The starting design was a 121-residue nanobody, modelled with its CDR2 and CDR3 loops against a DUF4333 domain-containing protein from Hoyosella.

Target sequence: MRREITTGAVLAAGALLVAGCSSSVSTSDLEAEISAGIEEQTGEAPASLECPDSLDAEVGATVSCTFVDSLDTEYRVEARAAEVDGNDVDFEWEVAEIVTYGAADLELDLSRITGFDATEVSCESELQNTADASVRCVVSPDDDEEFAAVATVEADGEVYWSLDDDE

Starting nanobody: QVQLVESGGGLVQAGGSLRLSCAASGFTSDINAMAWYRQAPGKEREWVAAIYEIFGTTRYADSVKGRFTISRDNAKNTVYLQMNSLKPEDTAVYYCNVTLYLRLGGTEDYWGQGTQVTVSA

Predicted starting complex, target first:
Amino acid sequence: MRREITTGAVLAAGALLVAGCSSSVSTSDLEAEISAGIEEQTGEAPASLECPDSLDAEVGATVSCTFVDSLDTEYRVEARAAEVDGNDVDFEWEVAEIVTYGAADLELDLSRITGFDATEVSCESELQNTADASVRCVVSPDDDEEFAAVATVEADGEVYWSLDDDE
Amino acid sequence: QVQLVESGGGLVQAGGSLRLSCAASGFTSDINAMAWYRQAPGKEREWVAAIYEIFGTTRYADSVKGRFTISRDNAKNTVYLQMNSLKPEDTAVYYCNVTLYLRLGGTEDYWGQGTQVTVSA
């Protein structure tokens, strides 16, 4: 059984960043490394960068972070564990497109998961896939009953439904 | 080791009844929906009925409304399709389908191997 350690890109050399970590790359390590990489490539450090969770030490694990530049423009950054060797995690990152899900698109998808007509569901706004973003929706099968559902951007940058039971 | 096991198919005369069963096992995530589809030879697979975990909603294709009833036994993780007033047009292979609770726009679908229903004139 042979392991090959790739030492190609200096920007992706995360081995020293995980010293002492056993199961994940911490949010602070992700933020520091990604900020440094952005500054190197653009000449300017982010005004802020926030990762909502640590990156699991498992090949293919992802975290979607948000950075804001000096002009208050938001960007999405996707980090991915490319190689894991014991306690050492080599991760990659890239700036990703912000996706906006219109309220109508959210309503159609909520209709899919609940079986109710799209006319029986209503979402409060659109949703951008930035860190920790969420949108509240209601399911109204008749005039006297309402149920809440929340679409939330999770740490992997994907949108998940949860049903909020008390309304 | 996800498994869907259908049973209850067979040969029946027009106007008769059958009850299909689908037992689901090996799922570690919450099941969002269980459904029945059917496919006649040379035709596209068509949706027949669904039952959703959320709110217990049931939905039916227009062609089977009033004749077919979908139900679920949560303790056994089993979905049923009670088929009454069967017509020769109902002849098809019936497939069980399970959809897990998923991310927006995505589904994880699992299919059974199918059970034959034949309705003779």

Residues are numbered sequentially along each chain, not by an antibody convention. All structures and changes in binding were computed, and none was confirmed by measurement.

In CDR2, Tyr52, Ile54 and Phe55 gathered around target Thr114, at the end of a helix, while Thr57 and Arg59 hydrogen-bonded to the backbone of target Thr114 and Gly115. CDR3 lay across the target's helix and a nearby strand, with Arg103 forming a salt bridge to target Glu158. Substitutions always refer to the nanobody, and each trial was made from the running best and compared with it.

The first trial was Phe55Tyr/Leu104Lys. Phe55 had rested against target Thr114, Phe116, Val139, Phe147 and Leu163. Leu104 had touched target Tyr101, Leu106, Asp109 and Val159, sharing a backbone hydrogen bond with the last. The variant ranked worse, and its placement was uncertain. Both substitutions brought polar groups to largely nonpolar surfaces, so either may have carried a cost in shedding water.

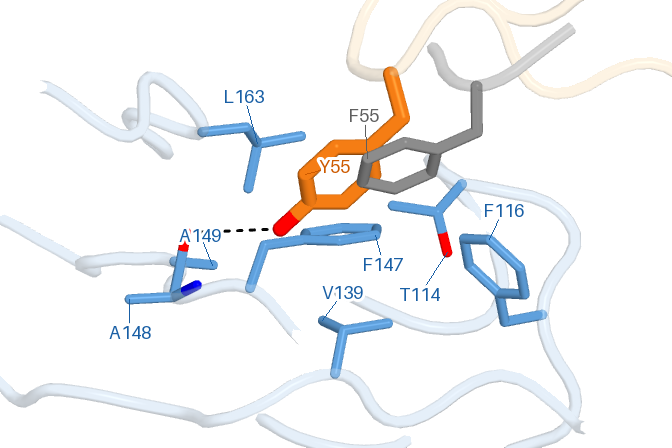
Phe55Tyr near target Phe116, Val139, Phe147 and Leu163, with the old side chain gray, the new one orange and target residues blue. The close-ups each come from a single predicted structure, whose polar contacts are dashed; the text follows the consensus of the predictions, so the two can differ.

Arg59Tyr/Arg103Leu exchanged two charged residues. Besides its hydrogen bond, Arg59 had contacted target Gly115 and Phe116 and paired with Glu120, while Arg103 had lain against target Tyr160 and paired with Glu158. Predicted binding was weaker. No reliable arrangement emerged, but neither new residue could form a salt bridge, a plausible handicap on this acidic target.

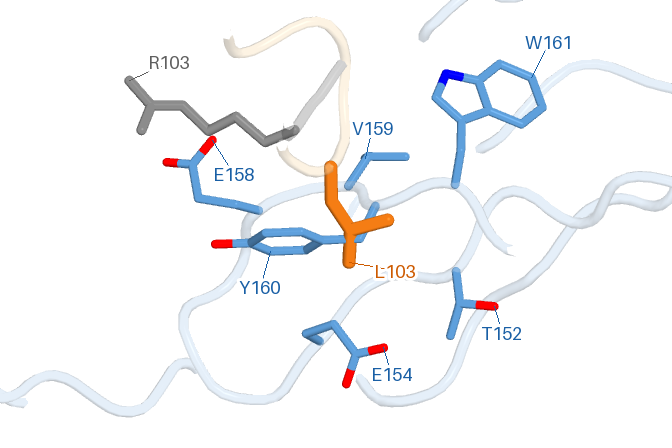
Arg103Leu, laid onto the earlier design's pose, near target Glu158, Val159 and Tyr160.

Arg103Phe/Gly106Asp altered the partner of target Glu158 along with a glycine whose backbone had hydrogen-bonded to target Arg112. The pair was expected to reduce affinity, and the model could not settle on a position. Losing Arg103 was common to this trial and the previous one, which suggested that its charge mattered without proving it.

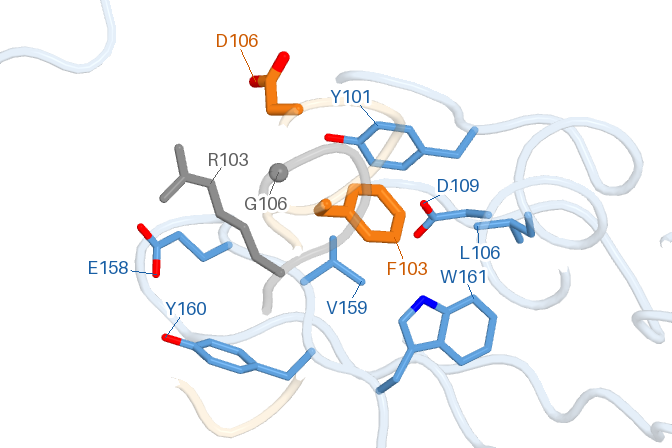
Arg103Phe/Gly106Asp with target Asp109, Glu158, Val159 and Tyr160.

Asn32Leu/Tyr101Trp involved residues with little part in the starting interface. Asn32, in CDR1, had only grazed target Ile113, and the nanobody's Tyr101 had no consistent partner. The variant ranked worse and could not be placed reliably. The old contacts did not explain this result.

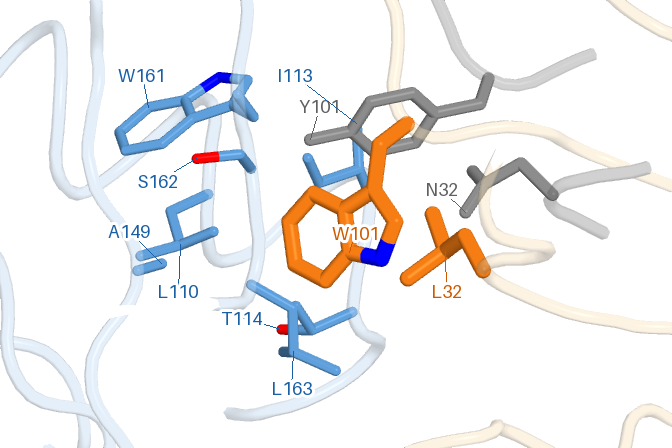
Asn32Leu/Tyr101Trp with target Leu110, Ile113, Thr114 and Trp161.

Phe55Trp/Gly106Glu changed the ring on the patch around target Phe147 and the glycine bonded to target Arg112. The combination was predicted to strengthen binding and became the running best. Trp55 kept the old contacts and reached target Ala148 and Ala149 as well. Glu106 only brushed target Arg112, but the neighboring Thr107 gained a hydrogen bond to it. Wider nonpolar coverage or a better-seated CDR3 could have been responsible.

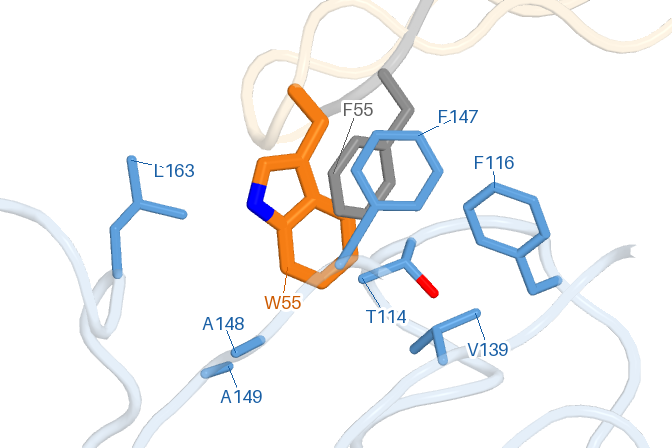
Phe55Trp among target Phe116, Val139, Phe147, Ala148 and Ala149.

Ile54Phe/Trp55Phe enlarged position 54, which had touched target Ile113 and Thr114, and restored the original ring on the patch Trp55 had covered. This ranked better, so Phe54 and Phe55 were carried forward with Glu106. Phe54 reached target Leu110, Thr114, Ala149, Trp161, Ser162 and Leu163, while Phe55 kept all of the tryptophan's partners except Ala149. The two rings probably shared the hydrophobic surface more effectively, though their contributions were not separated.

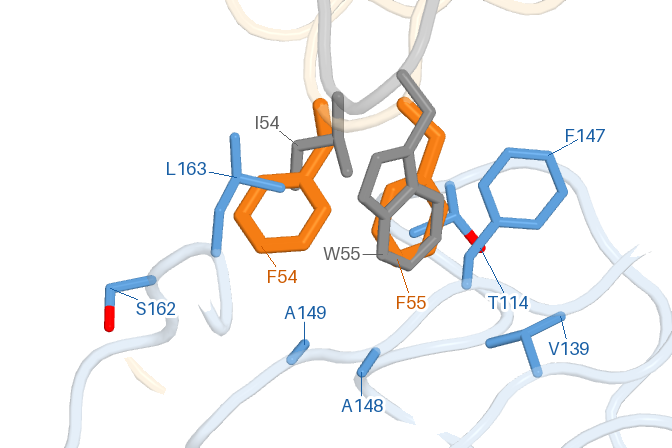
Ile54Phe/Trp55Phe with target Thr114, Phe147, Ala149, Ser162 and Leu163.

Glu106Gly reverted the glutamate, which had made only glancing contact with target Arg112. Predicted binding was weaker, and Glu106 stayed. Glycine recovered its backbone hydrogen bond to Arg112, and Leu102 gained one to target Trp161. However, Thr107 lost its bond to Arg112, and the nanobody's Asn32 and Tyr101 lost contact with target Ile113 and Trp161, respectively. This single change showed that the predictions favored glutamate here, perhaps through loop shape or longer-range attraction to the arginine.

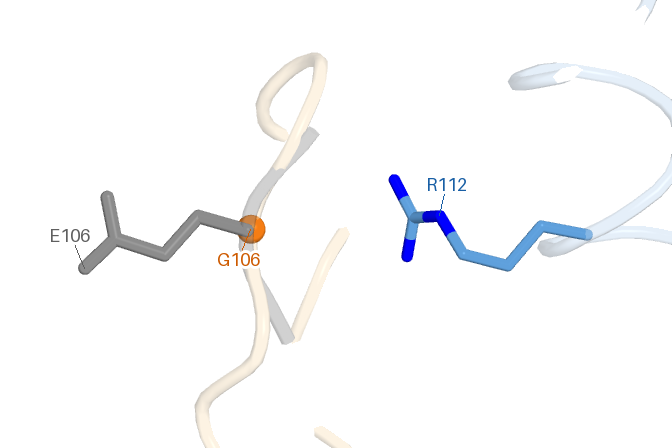
Glu106Gly beside target Arg112.

Thr107Asp put a negative charge where threonine had hydrogen-bonded to target Arg112. The ranking was essentially unchanged, and Thr107 was kept. Asp107 formed a salt bridge with Arg112, and the nanobody's Tyr101 and Arg103 gained hydrogen bonds, but Asn32 and Leu104 lost theirs to the target backbone. These exchanges may have cancelled out, and an exposed ion pair often gains little over the same charges in water.

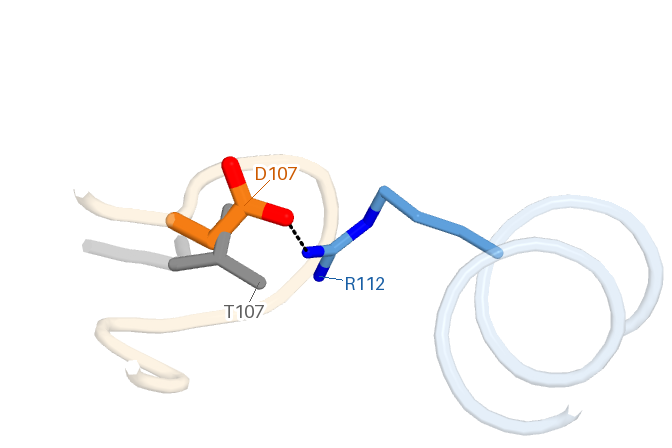
Thr107Asp beside target Arg112.

In Tyr52Asp/Leu102Trp, the outgoing tyrosine had covered target Ile113, Thr114 and Gly115, and the leucine had just reached target Tyr160. The variant ranked far worse, with no dependable model of the complex. A small carboxylate seemed a poor replacement for a ring lying over the helix end, although the bulky tryptophan could also have disturbed CDR3.

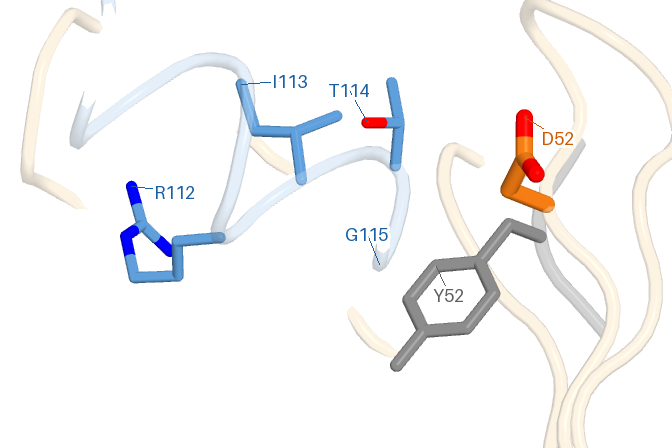
Tyr52Asp with target Arg112, Ile113, Thr114 and Gly115.

Tyr52Leu/Gly105Pro placed an aliphatic side chain on that same stretch and replaced a glycine whose backbone had hydrogen-bonded to target Asp109. Predicted binding was much weaker, and the placement was again unresolved. Leucine lacks tyrosine's flat face, while proline restricts the backbone and has no amide hydrogen to donate. Either could have accounted for the loss.

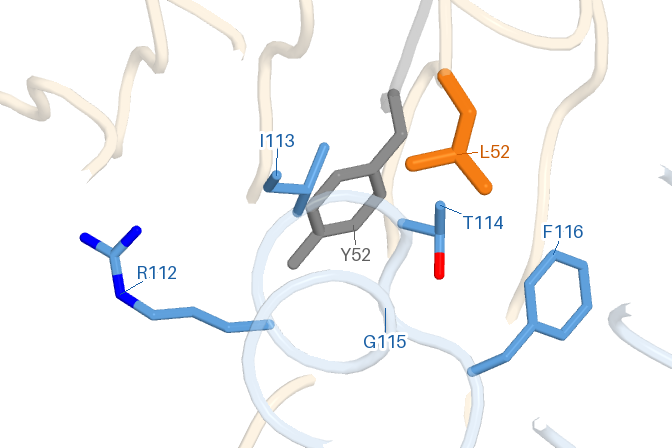
Tyr52Leu with target Ile113, Thr114, Gly115 and Phe116.

Gly105Asn changed only the glycine bonded to target Asp109. Predicted affinity stayed about the same, so the running best kept Gly105. Asn105 preserved the backbone hydrogen bond, suggesting that the position worked through its main chain and had room for a modest side chain.

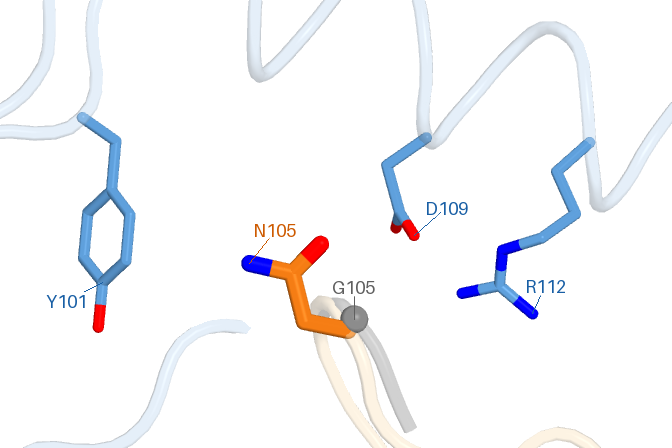
Gly105Asn near target Tyr101, Asp109 and Arg112.

Tyr52Lys substituted a flexible, charged chain for the ring over target Ile113, Thr114 and Gly115. It was expected to reduce affinity sharply. Lys52 still touched those residues and even hydrogen-bonded to the backbone of target Arg112, which the nanobody's Tyr101 also came to touch. Yet Asn32 lost its hold on target Ile113, and Phe55 slipped from target Ala148. Because this substitution stood alone, it established the modelled importance of Tyr52. A need for a broad, rigid ring would fit the aspartate and leucine variants too.

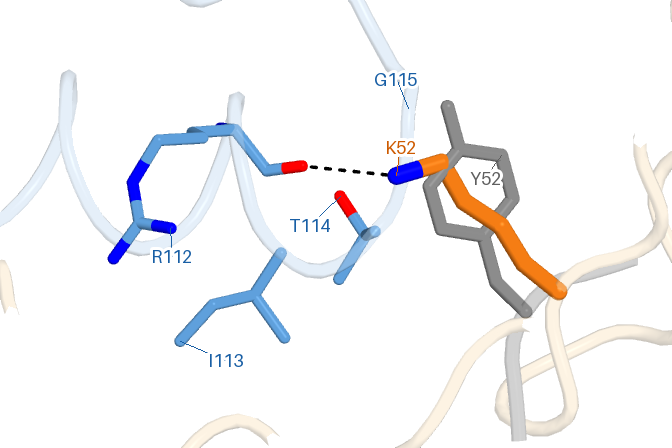
Tyr52Lys with target Arg112, Ile113, Thr114 and Gly115.

Arg59Ser shortened a residue that, in the running best, hydrogen-bonded to the backbone of target Gly115. The variant ranked about level and was not adopted. Ser59 had no lasting contact with the target, while Thr107 settled against target Arg112. Arg59 therefore appeared dispensable in this background, which pointed tentatively to Arg103Leu, or to the added tyrosine, in the earlier Arg59Tyr/Arg103Leu result.

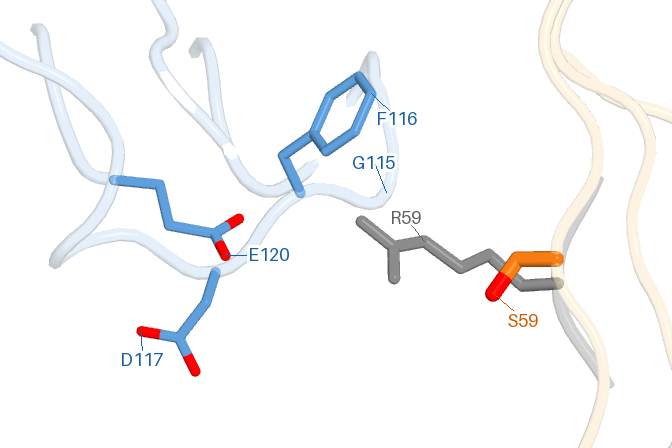
Arg59Ser near target Gly115, Phe116, Asp117 and Glu120.

Thr107Ile exchanged the threonine hydrogen-bonded to target Arg112 for a nonpolar, similarly branched residue. It was predicted to strengthen binding and joined the running best. Ile107 lay against both target Arg112 and Ile113. Covering the isoleucine and the arginine's hydrocarbon stem was probably worth more than the polar interactions offered by threonine or aspartate.

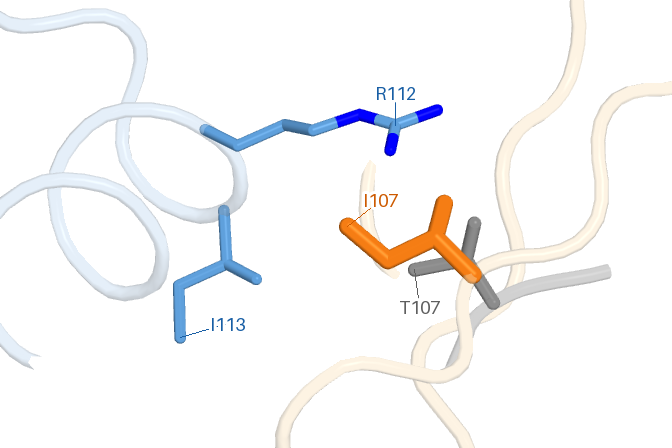
Thr107Ile beside target Arg112 and Ile113.

Phe54Leu/Thr57Asn returned to CDR2. Phe54 was by then touching target Ile113, Thr114, Ala149, Trp161, Ser162 and Leu163, and Thr57 leaned on target Phe116 and Phe147. The pair was expected to enhance affinity, and both were kept. Leu54 gave up Ile113 and Ala149, the latter passing to Phe55. Asn57 stayed against Phe116 and hydrogen-bonded to the backbone of target Thr114. The nanobody's Tyr101 traded a hydrogen bond to target Trp161 for one to the backbone of target Val159, and Asn32 lost its bond to target Ile113. An easier fit at position 54, the new bond at 57, or both may have helped.

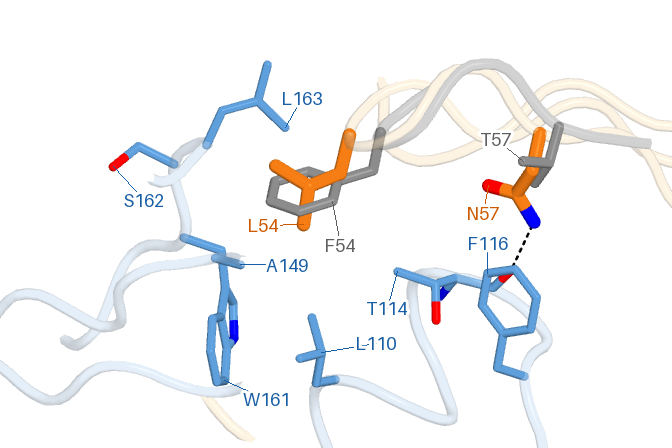
Phe54Leu/Thr57Asn with target Thr114, Phe116, Ala149, Trp161 and Leu163.

This was the best design overall. It carried Ile54Leu/Thr57Asn/Gly106Glu/Thr107Ile, ranked far better than the start and had a confidently predicted interface.

Final nanobody: QVQLVESGGGLVQAGGSLRLSCAASGFTSDINAMAWYRQAPGKEREWVAAIYELFGNTRYADSVKGRFTISRDNAKNTVYLQMNSLKPEDTAVYYCNVTLYLRLGEIEDYWGQGTQVTVSA

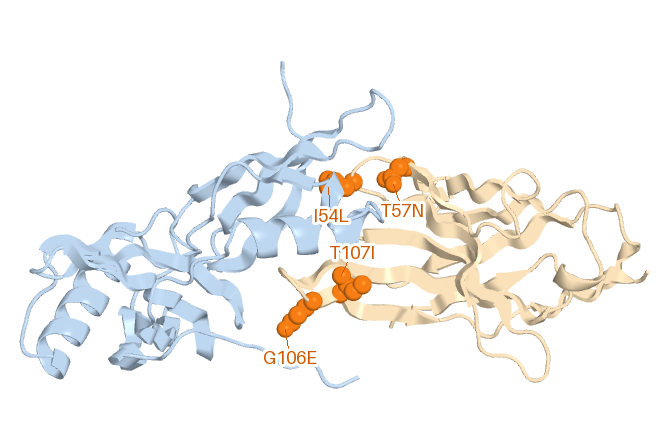
The final complex, with the target pale blue, the nanobody pale orange and the side chains that differ from the start as orange spheres.

The predictions favored a largely hydrophobic CDR2: tyrosine at 52 over target Ile113 to Gly115, leucine or phenylalanine at 54 toward target Trp161 and Leu163, and phenylalanine or tryptophan at 55 on the patch around target Phe147. Asparagine at 57 suited the backbone of target Thr114, though it was tested only with Leu54, and position 59 tolerated serine.

In CDR3, the best model had the nanobody's Tyr101 against target Ile113 and the Val159 to Trp161 strand, Arg103 paired with target Glu158, Leu104 against target Val159, and the backbone at 105 bonded to target Asp109. Glutamate at 106 and isoleucine at 107 were each favored in single substitutions, although neither was among the final model's steady contacts. The predictions argued most clearly against replacing Tyr52 and, on the weaker evidence of paired substitutions, against removing the charge at 103, adding polarity at 55 or 104, placing tryptophan at 101 or 102, and putting proline at 105.